# A small binder at the active site of an archaeal metallopeptidase

Let's begin with a glutamate. It sits in the His-Glu-x-x-His motif of our target, an archaeal metallopeptidase domain-containing protein, and in such enzymes the histidines typically hold the catalytic metal. The structures here are modeled rather than measured, so read every effect on binding as a prediction.

Here is the target: MTIGTNQRRLSSSENFDEVFELVKTATEQSLGKHRAGLTLVLGDIPNSVGAFHEMGSNAIVMNRNLLKIIERLAKSRTSKNAYVFMILLHEYLHSLGYTDDRQVRLLGKRITNEFLGGKHIAAEMAVRPLDQFFPDLPKYSVFRDKGQFETIRRFDSSSTPYIA

And here is the starting binder: MSEDEGRKVSPDEFDEVLERHYDYLRELLKKKGVDIDPRRLTVSPPYSGYINGKPAREVLRFMINFYAKKLGVEISEEEKEEILRKALEEQ

Predicted complex (target, then binder):
């Protein structure tokens, strides 16, 4: 059991690529499933949408403004990285073909319990409303649509072929 | 449970709303000549502040607008509001 090591890997993660590697590792260890070729995009979308994925696309789109708010509200790097882990895990599971959102929330909790332990904040984030973890979040829910999207250059690097 | 004003839409309640929304949106898209399964767009995780129903409407409208833009389909504001009302079971 490497839960303690996995917790340290998550808390020390410095970019989306490192967090996503843990998402892929956790999912493979739990379900025996993986996929490659995903791109992360930060986009201006309504703050009630944390992220989205369209089946058949290579993109996970994460809410840029909500992420900035979470970064401001997070009391620790662990809390911020737990949010990113949970969001990416949720959409990663959808990208593997799990279309039922309730199933994905429950799978996400199970995978996180197995990988990070049942007391880790990310396990509860998978199934509980986000403002229970960031109580001031509703103060910043105003949507500001600037129509901007930013592709994250280094994402899914262990699975992504370099220039073909 | 909650007062009519500011009613919460929990994650489990939102699952029910989403299923209705998908069905009504699919019906509308068929009327516009496109038969796709709207469940191909996933959103995650819903903002938990659905206390007054506005965040839920925001998610549902986002999903309609996504498909309107992607498919080049004209969906009027009245059509969008009708789907939202039906999904949320409003009058």
């Amino acid at each position: 059991m490497t839960i303690g090591t996995n917790q340290r890997r998550l808390s020390s993660s410095e970019n989306f690529d490192e967090v996503f590697e843990l998402v892929k590792t956790a999912t493979e260890q739990s379900l025996g499933k993986h996929r490659a070729g995903l791109t992360l995009v930060l986009g201006d979308i309504p703050n009630s949408v944390g992220a989205f994925h369209e089946m058949g696309s290579n993109a996970i789109v994460m809410n840029r403004n909500l992420l900035k708010i979470i970064e401001r509200l997070a009391k620790s790097r662990t809390s911020k990285n737990a949010y990113v882990f949970m969001i990416l895990l949720h959409e990663y599971l959808h990208s593997l073909g799990y279309t039922d959102d309730r199933q994905v929330r429950l799978l996400g909790k199970r995978i996180t319990n197995e990988f990070l332990g049942g007391k880790h904040i990310a396990a509860e984030m998978a199934v509980r409303p986000l403002d229970q973890f960031f109580p001031d979040l509703p103060k910043y829910s105003v949507f500001r649509d600037k129509g901007q999207f930013e592709t994250i250059r280094r994402f899914d690097s262990s699975s992504t072929p370099y220039i073909a | 449970m909650s007062e009519d004003e500011g009613r919460k839409v929990s994650p489990d309640e939102f699952d029910e709303v989403l299923e209705r929304h998908y069905d009504y949106l699919r019906e509308l898209l068929k009327k516009k000549g496109v038969d796709i399964d709207p469940r191909r767009l996933t959103v995650s995780p819903p903002y938990s502040g659905y206390i007054n129903g506005k965040p839920a409407r925001e998610v549902l409208r986002f999903m309609i607008n996504f498909y309107a833009k992607k498919l080049g389909v004209e969906i009027s504001e009245e059509e969008k509001e009708e789907i939202l009302r039906k999904a949320l079971e409003e009058q």

That glutamate is the target's Glu91, near His90 and His94. The binder lays a strand beside it, pairing with target residues 50 to 53, and adds contacts from loops and two helices. Each step changes the running best, initially this design, and is judged against it.

## The strand and its neighbors

We start with lysine in place of the binder's Val43 and threonine in place of Pro46. The valine rests on target Val49, while the proline grazes target Ser48. Predicted affinity decreases. Lys43 lies against target Asp101 without a salt bridge, and Thr46 only skims the surface, so a nonpolar contact may be lost for little return.

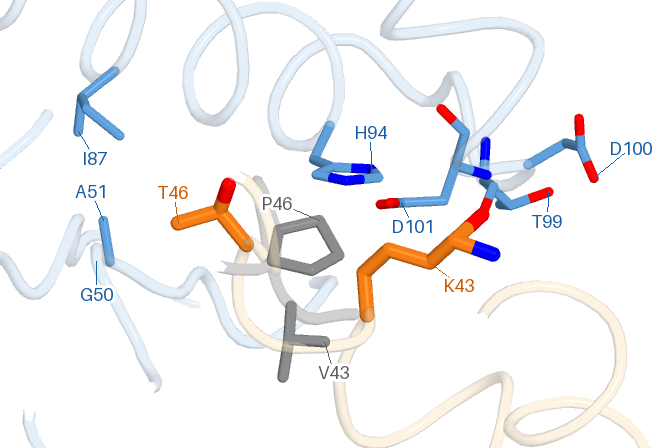
Lys43 and Thr46 near target Gly50, His94 and Asp101, with the old binder overlaid on the new pose, old side chains gray, new ones orange and target residues blue. These views use one predicted model apiece and draw its polar contacts as dashes; the text follows the consensus of the predictions, so the two can differ.

Next comes glutamate in place of Asp15, with glutamine in place of Pro55. The aspartate, in the first helix, forms a salt bridge with target Arg105 near the like-charged Asp101; the proline hardly reaches target Ser48. This design is more likely to bind, by the model, and becomes the running best. Glu15 keeps the bridge and hydrogen-bonds to the backbone of target Arg102, while Gln55 stays peripheral. Extra reach plausibly helps, despite the nearby target acids Asp100 and Asp101, but the two changes are not separated.

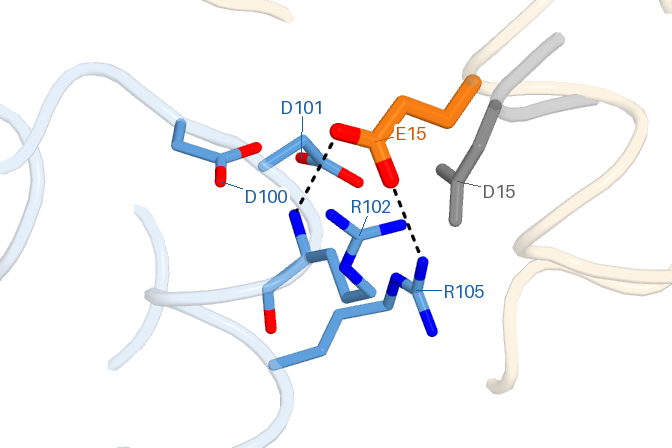
Glutamate in place of Asp15, with target Asp100, Asp101, Arg102 and Arg105.

Now put arginine in place of Ser44 and serine in place of Pro46. Ser44 hydrogen-bonds to target Glu91, and in this running best Pro46 nestles against target Ser48, Val49 and Leu66. The pair is expected to reduce affinity. Arg44 bonds to target His90 but loses Glu91; Ser46 bonds to the target backbone but leaves Leu66. The new polar contacts apparently fail to repay those losses.

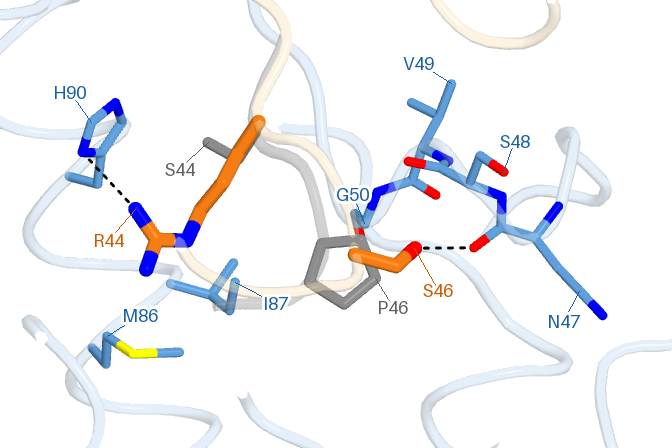
Arg44 and Ser46 among target Asn47, Ser48, Gly50, Met86 and His90.

What about alanine in place of Ser44 and leucine in place of Pro46, at those same contacts with target Glu91 and Leu66? Predicted affinity decreases. Ala44 retains the backbone bond to Glu91 without the hydroxyl's bond, and Leu46 reaches target Leu130 and Leu137 but leaves Val49. Perhaps the loop misses proline's rigidity.

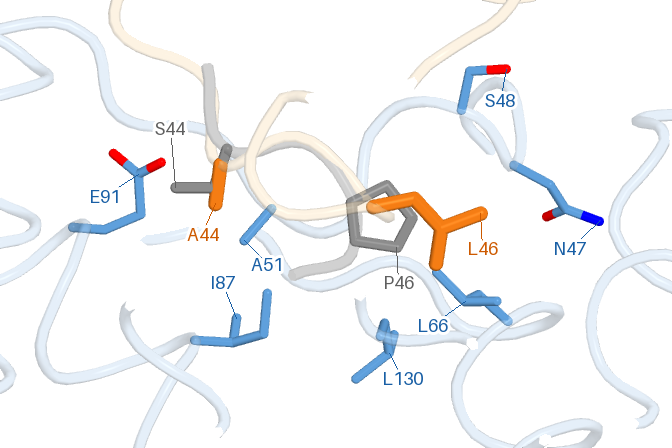
Ala44 and Leu46 with target Ala51, Leu66, Glu91 and Leu130.

## The loops and the second helix

Take lysine in place of Arg40 and valine in place of Pro46. The arginine hydrogen-bonds to the backbone of target Met55, just ahead of the binder's strand, and the proline still touches Val49 and Leu66 of the target. Predicted affinity decreases sharply. Lys40 holds no lasting contact and Val46 merely brushes the target, which suggests that both ends of the strand loosen.

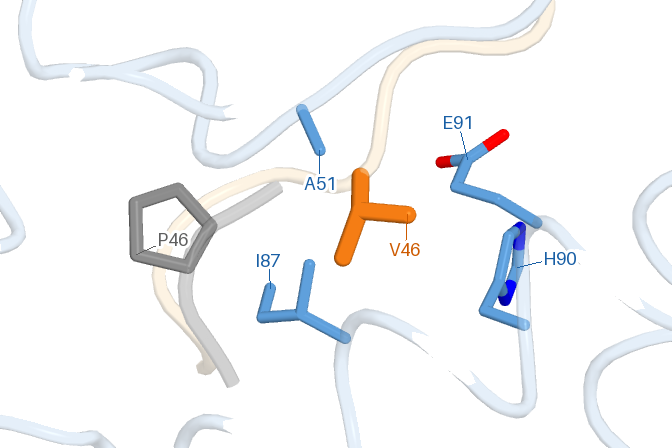
Valine in place of Pro46, with the old binder overlaid on the new pose and target Ala51, Ile87, His90 and Glu91.

We follow with valine in place of Arg40, the partner of target Met55, and arginine in place of Glu58, which hydrogen-bonds to target Ser48. The result is far less likely to bind, by the model. Val40 keeps only the backbone pairing, Arg58 loses the bond to Ser48, and the binder's Ser44 loses its backbone bond to Glu91. Either change could be unsettling the strand.

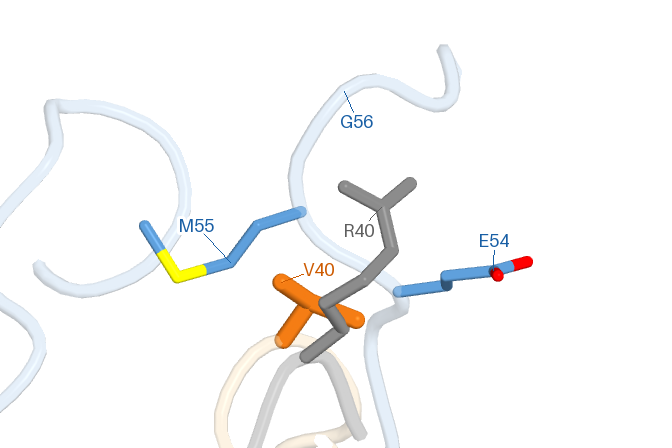
Valine in place of Arg40, beside target Glu54, Met55 and Gly56.

Consider aspartate in place of Glu58 and serine in place of Asn65. The glutamate holds target Ser48, whereas the asparagine has no regular partner. These changes are expected to reduce affinity. Asp58 keeps the hydrogen bond and Ser65 stays clear, so local contacts don't explain it. Farther off, the binder's Lys8 loses a salt bridge to target Asp131.

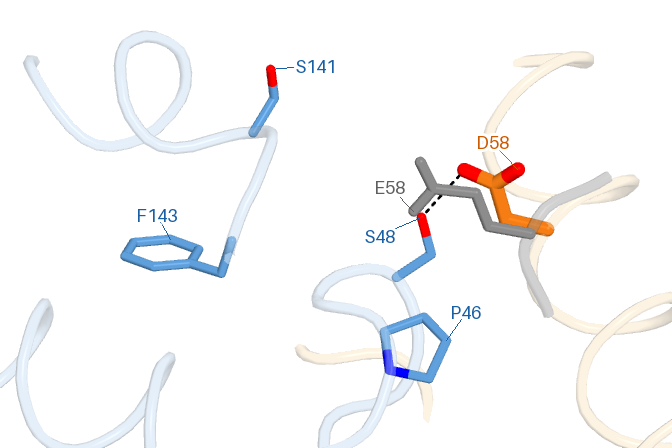
Aspartate in place of Glu58, with target Pro46, Ser48, Ser141 and Phe143.

## Around the histidines and the nonpolar patches

This step places tyrosine in place of Val43, which meets target Val49, and asparagine in place of Ser44, which meets target Ile87 and Glu91. Predicted affinity decreases. Tyr43 finds only glancing contacts; Asn44 still hydrogen-bonds to Glu91 but loses its backbone bond there and its contact with Ile87. Larger side chains may fit this stretch poorly.

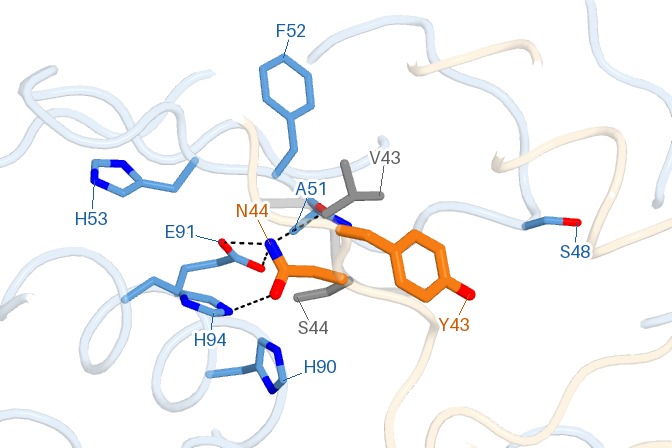
Tyr43 and Asn44 with target Ala51, His90, Glu91 and His94.

Now we move hydroxyls: phenylalanine in place of Tyr47, and tyrosine in place of Phe62. Tyr47 lightly touches target residues 128 to 130, while Phe62 sits on target Ile45, Pro46, Val49 and Phe52. The pair is expected to reduce affinity greatly. Phe47 settles against target Leu130, but Tyr62 loses Val49. A hydroxyl may be costly on that greasy patch, although neither change is tested alone.

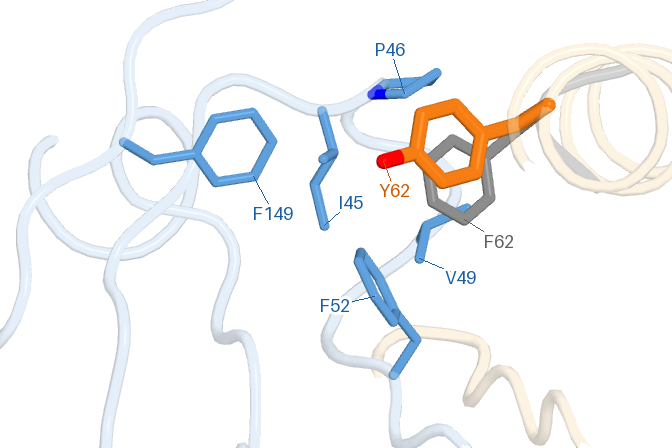
Tyrosine in place of Phe62, with target Ile45, Pro46, Val49 and Phe52.

Then comes serine in place of Thr42 and isoleucine in place of the binder's Ser48. The threonine hydrogen-bonds to target His53 and Glu91, and Ser48 to the backbone of target Arg128. By the model, this design is less likely to bind. Ser42 keeps Glu91 and the strand pairing but drops a further bond to the His53 backbone. Ile48 touches target Met86 and Ala126, yet its side chain cannot hydrogen-bond. Those missing bonds may be the cost.

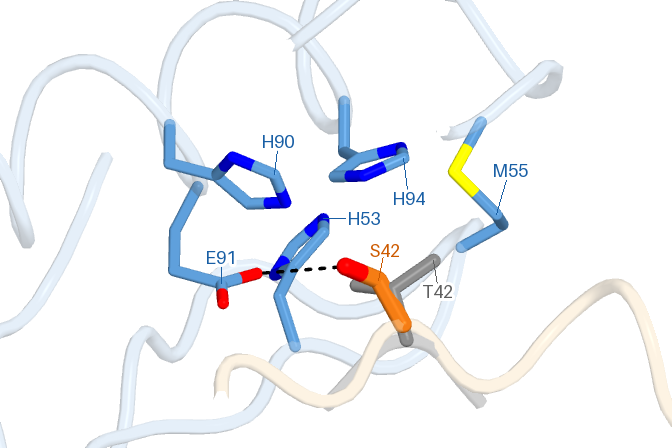
Serine in place of Thr42, with target His53, His90, Glu91 and His94.

Next, glutamine goes in place of both Arg39, which just brushes target Met55, and Arg61, which has no consistent contact. Predicted affinity decreases. Gln39 meets target Thr99 and Gln61 remains unengaged, while binder residues 43 and 44 lose target Val49 and Ile87. The effect may be indirect.

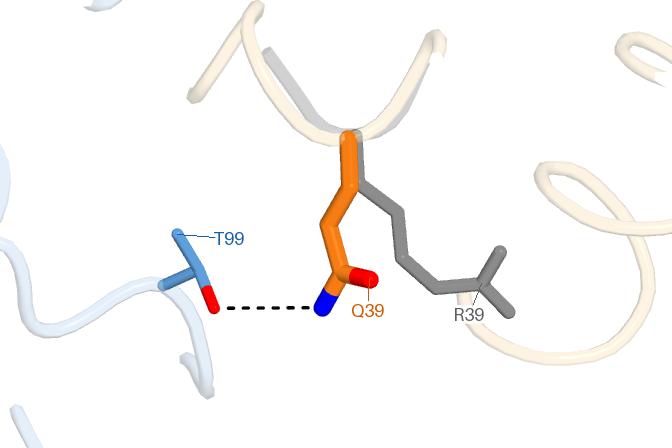
Glutamine in place of Arg39, beside target Thr99.

## The strand's tip and the facing target loop

Here we have alanine in place of Ser44 and glutamine in place of the binder's Ser48. The first serine bonds to target Glu91; the second touches target Val127 and bonds to the Arg128 backbone. The combination is expected to enhance affinity, and both changes are carried forward. Ala44 fits against target Ala51, Ile87, His90 and Glu91, while Gln48 lies along target residues 126 to 128 and bonds to the Met125 backbone. The binder's Val43 and Pro46 also gain backbone bonds, to target His90 and Leu130. The segment seems to seat more snugly, though alanine's earlier loss alongside leucine warns against crediting it alone.

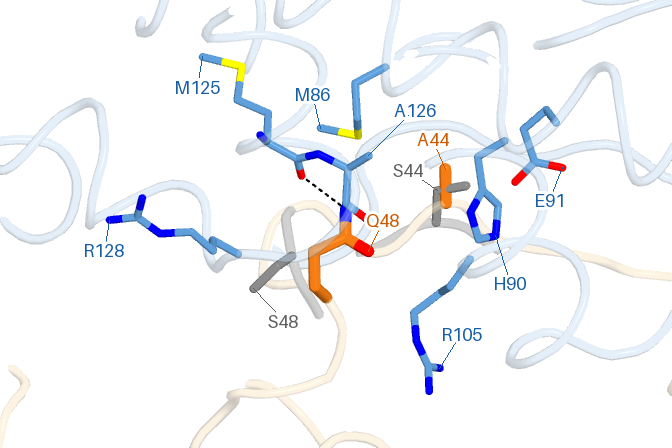
Ala44 and Gln48 with target His90, Glu91, Met125, Ala126 and Arg128.

On that background, try leucine in place of Pro46 and arginine in place of Lys69. The proline now touches target residues 48 to 50, Leu66 and Leu130; the lysine has no stable partner. Predicted affinity decreases. Arg69 remains unengaged, while Leu46 gains target Leu137 but loses Val49, Gly50 and the backbone bond to Leu130. Shape probably matters more here than added grease.

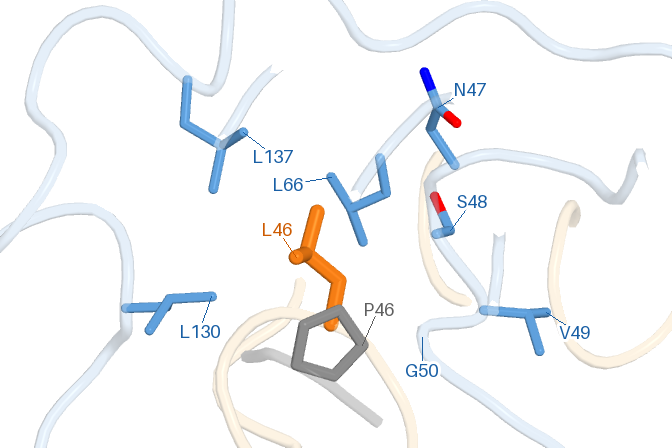
Leucine in place of Pro46, with target Ser48, Val49, Leu66, Leu130 and Leu137.

We turn to alanine in place of Glu15, which holds target Arg102 and Arg105, and phenylalanine in place of Pro46, still bonded to target Leu130. This version is less likely to bind, by the model. Ala15 only rests against Arg102, and Phe46 loses Leu130. The binder's Asp12 and Glu16 pick up salt bridges to those arginines, apparently without making up the difference.

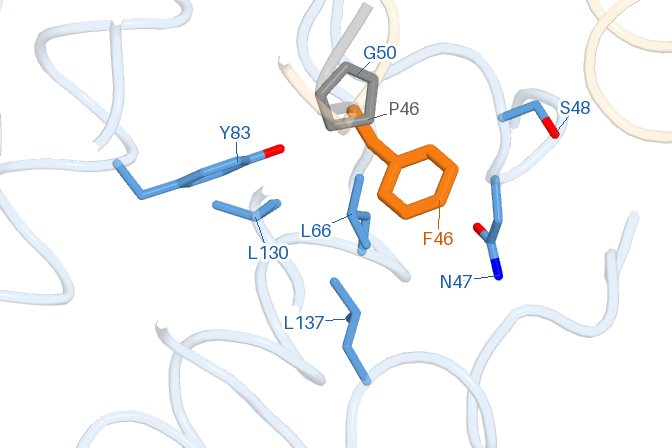
Phenylalanine in place of Pro46, with target Ser48, Leu66, Leu130 and Leu137.

Now take glutamine in place of Glu15, the partner of target Arg105, and valine in place of Ala44, whose backbone pairs with target Gly50 and Ala51. Together they are expected to reduce affinity. Gln15 loses the salt bridge and the bond to the Arg102 backbone. Val44 loses its pairing with Gly50, and the binder's Val43 and Gln48 lose their bonds to target His90 and Met125. Lost charge and crowding are both plausible causes.

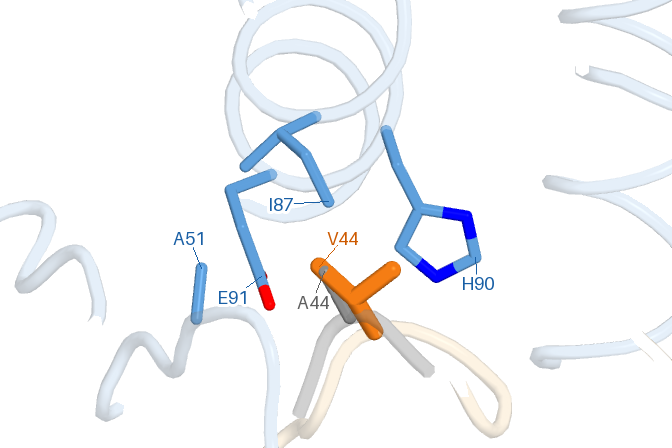
Valine in place of Ala44, with target Ala51, Ile87, His90 and Glu91.

## What this target wants

The overall best carries Glu15, Ala44, Gln48 and Gln55, and it has a confidently modeled interface and higher predicted affinity than the start.

Its sequence is: MSEDEGRKVSPDEFEEVLERHYDYLRELLKKKGVDIDPRRLTVAPPYQGYINGKQAREVLRFMINFYAKKLGVEISEEEKEEILRKALEEQ

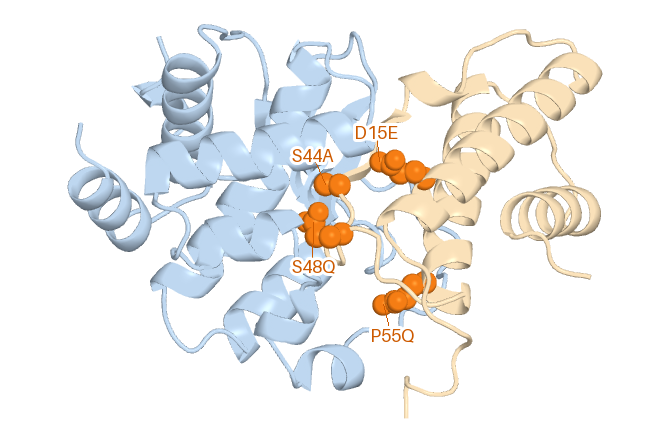
The final complex, target pale blue and binder pale orange, with side chains that differ from the start as orange spheres.

Because every step pairs two changes, these preferences are inferences. The predictions favor a binder strand paired with target residues 50 to 53, with Thr42 bonding to Glu91, a compact nonpolar Val43, and a small residue at 44 beside His90. They favor Arg40 leading into that strand and Pro46 turning out of it; every design that replaces either fares worse.

Around the strand, they favor glutamate at binder position 15 facing target Arg102 and Arg105, a long polar side chain at 48 reaching the target backbone near Met125, Glu58 on target Ser48, and Phe62 on the nonpolar patch around target Val49 and Phe52. They argue against bulk at binder positions 43 and 44, a neutral residue at 15, reversed charge at 58 and, tentatively, a hydroxyl on the ring at 62.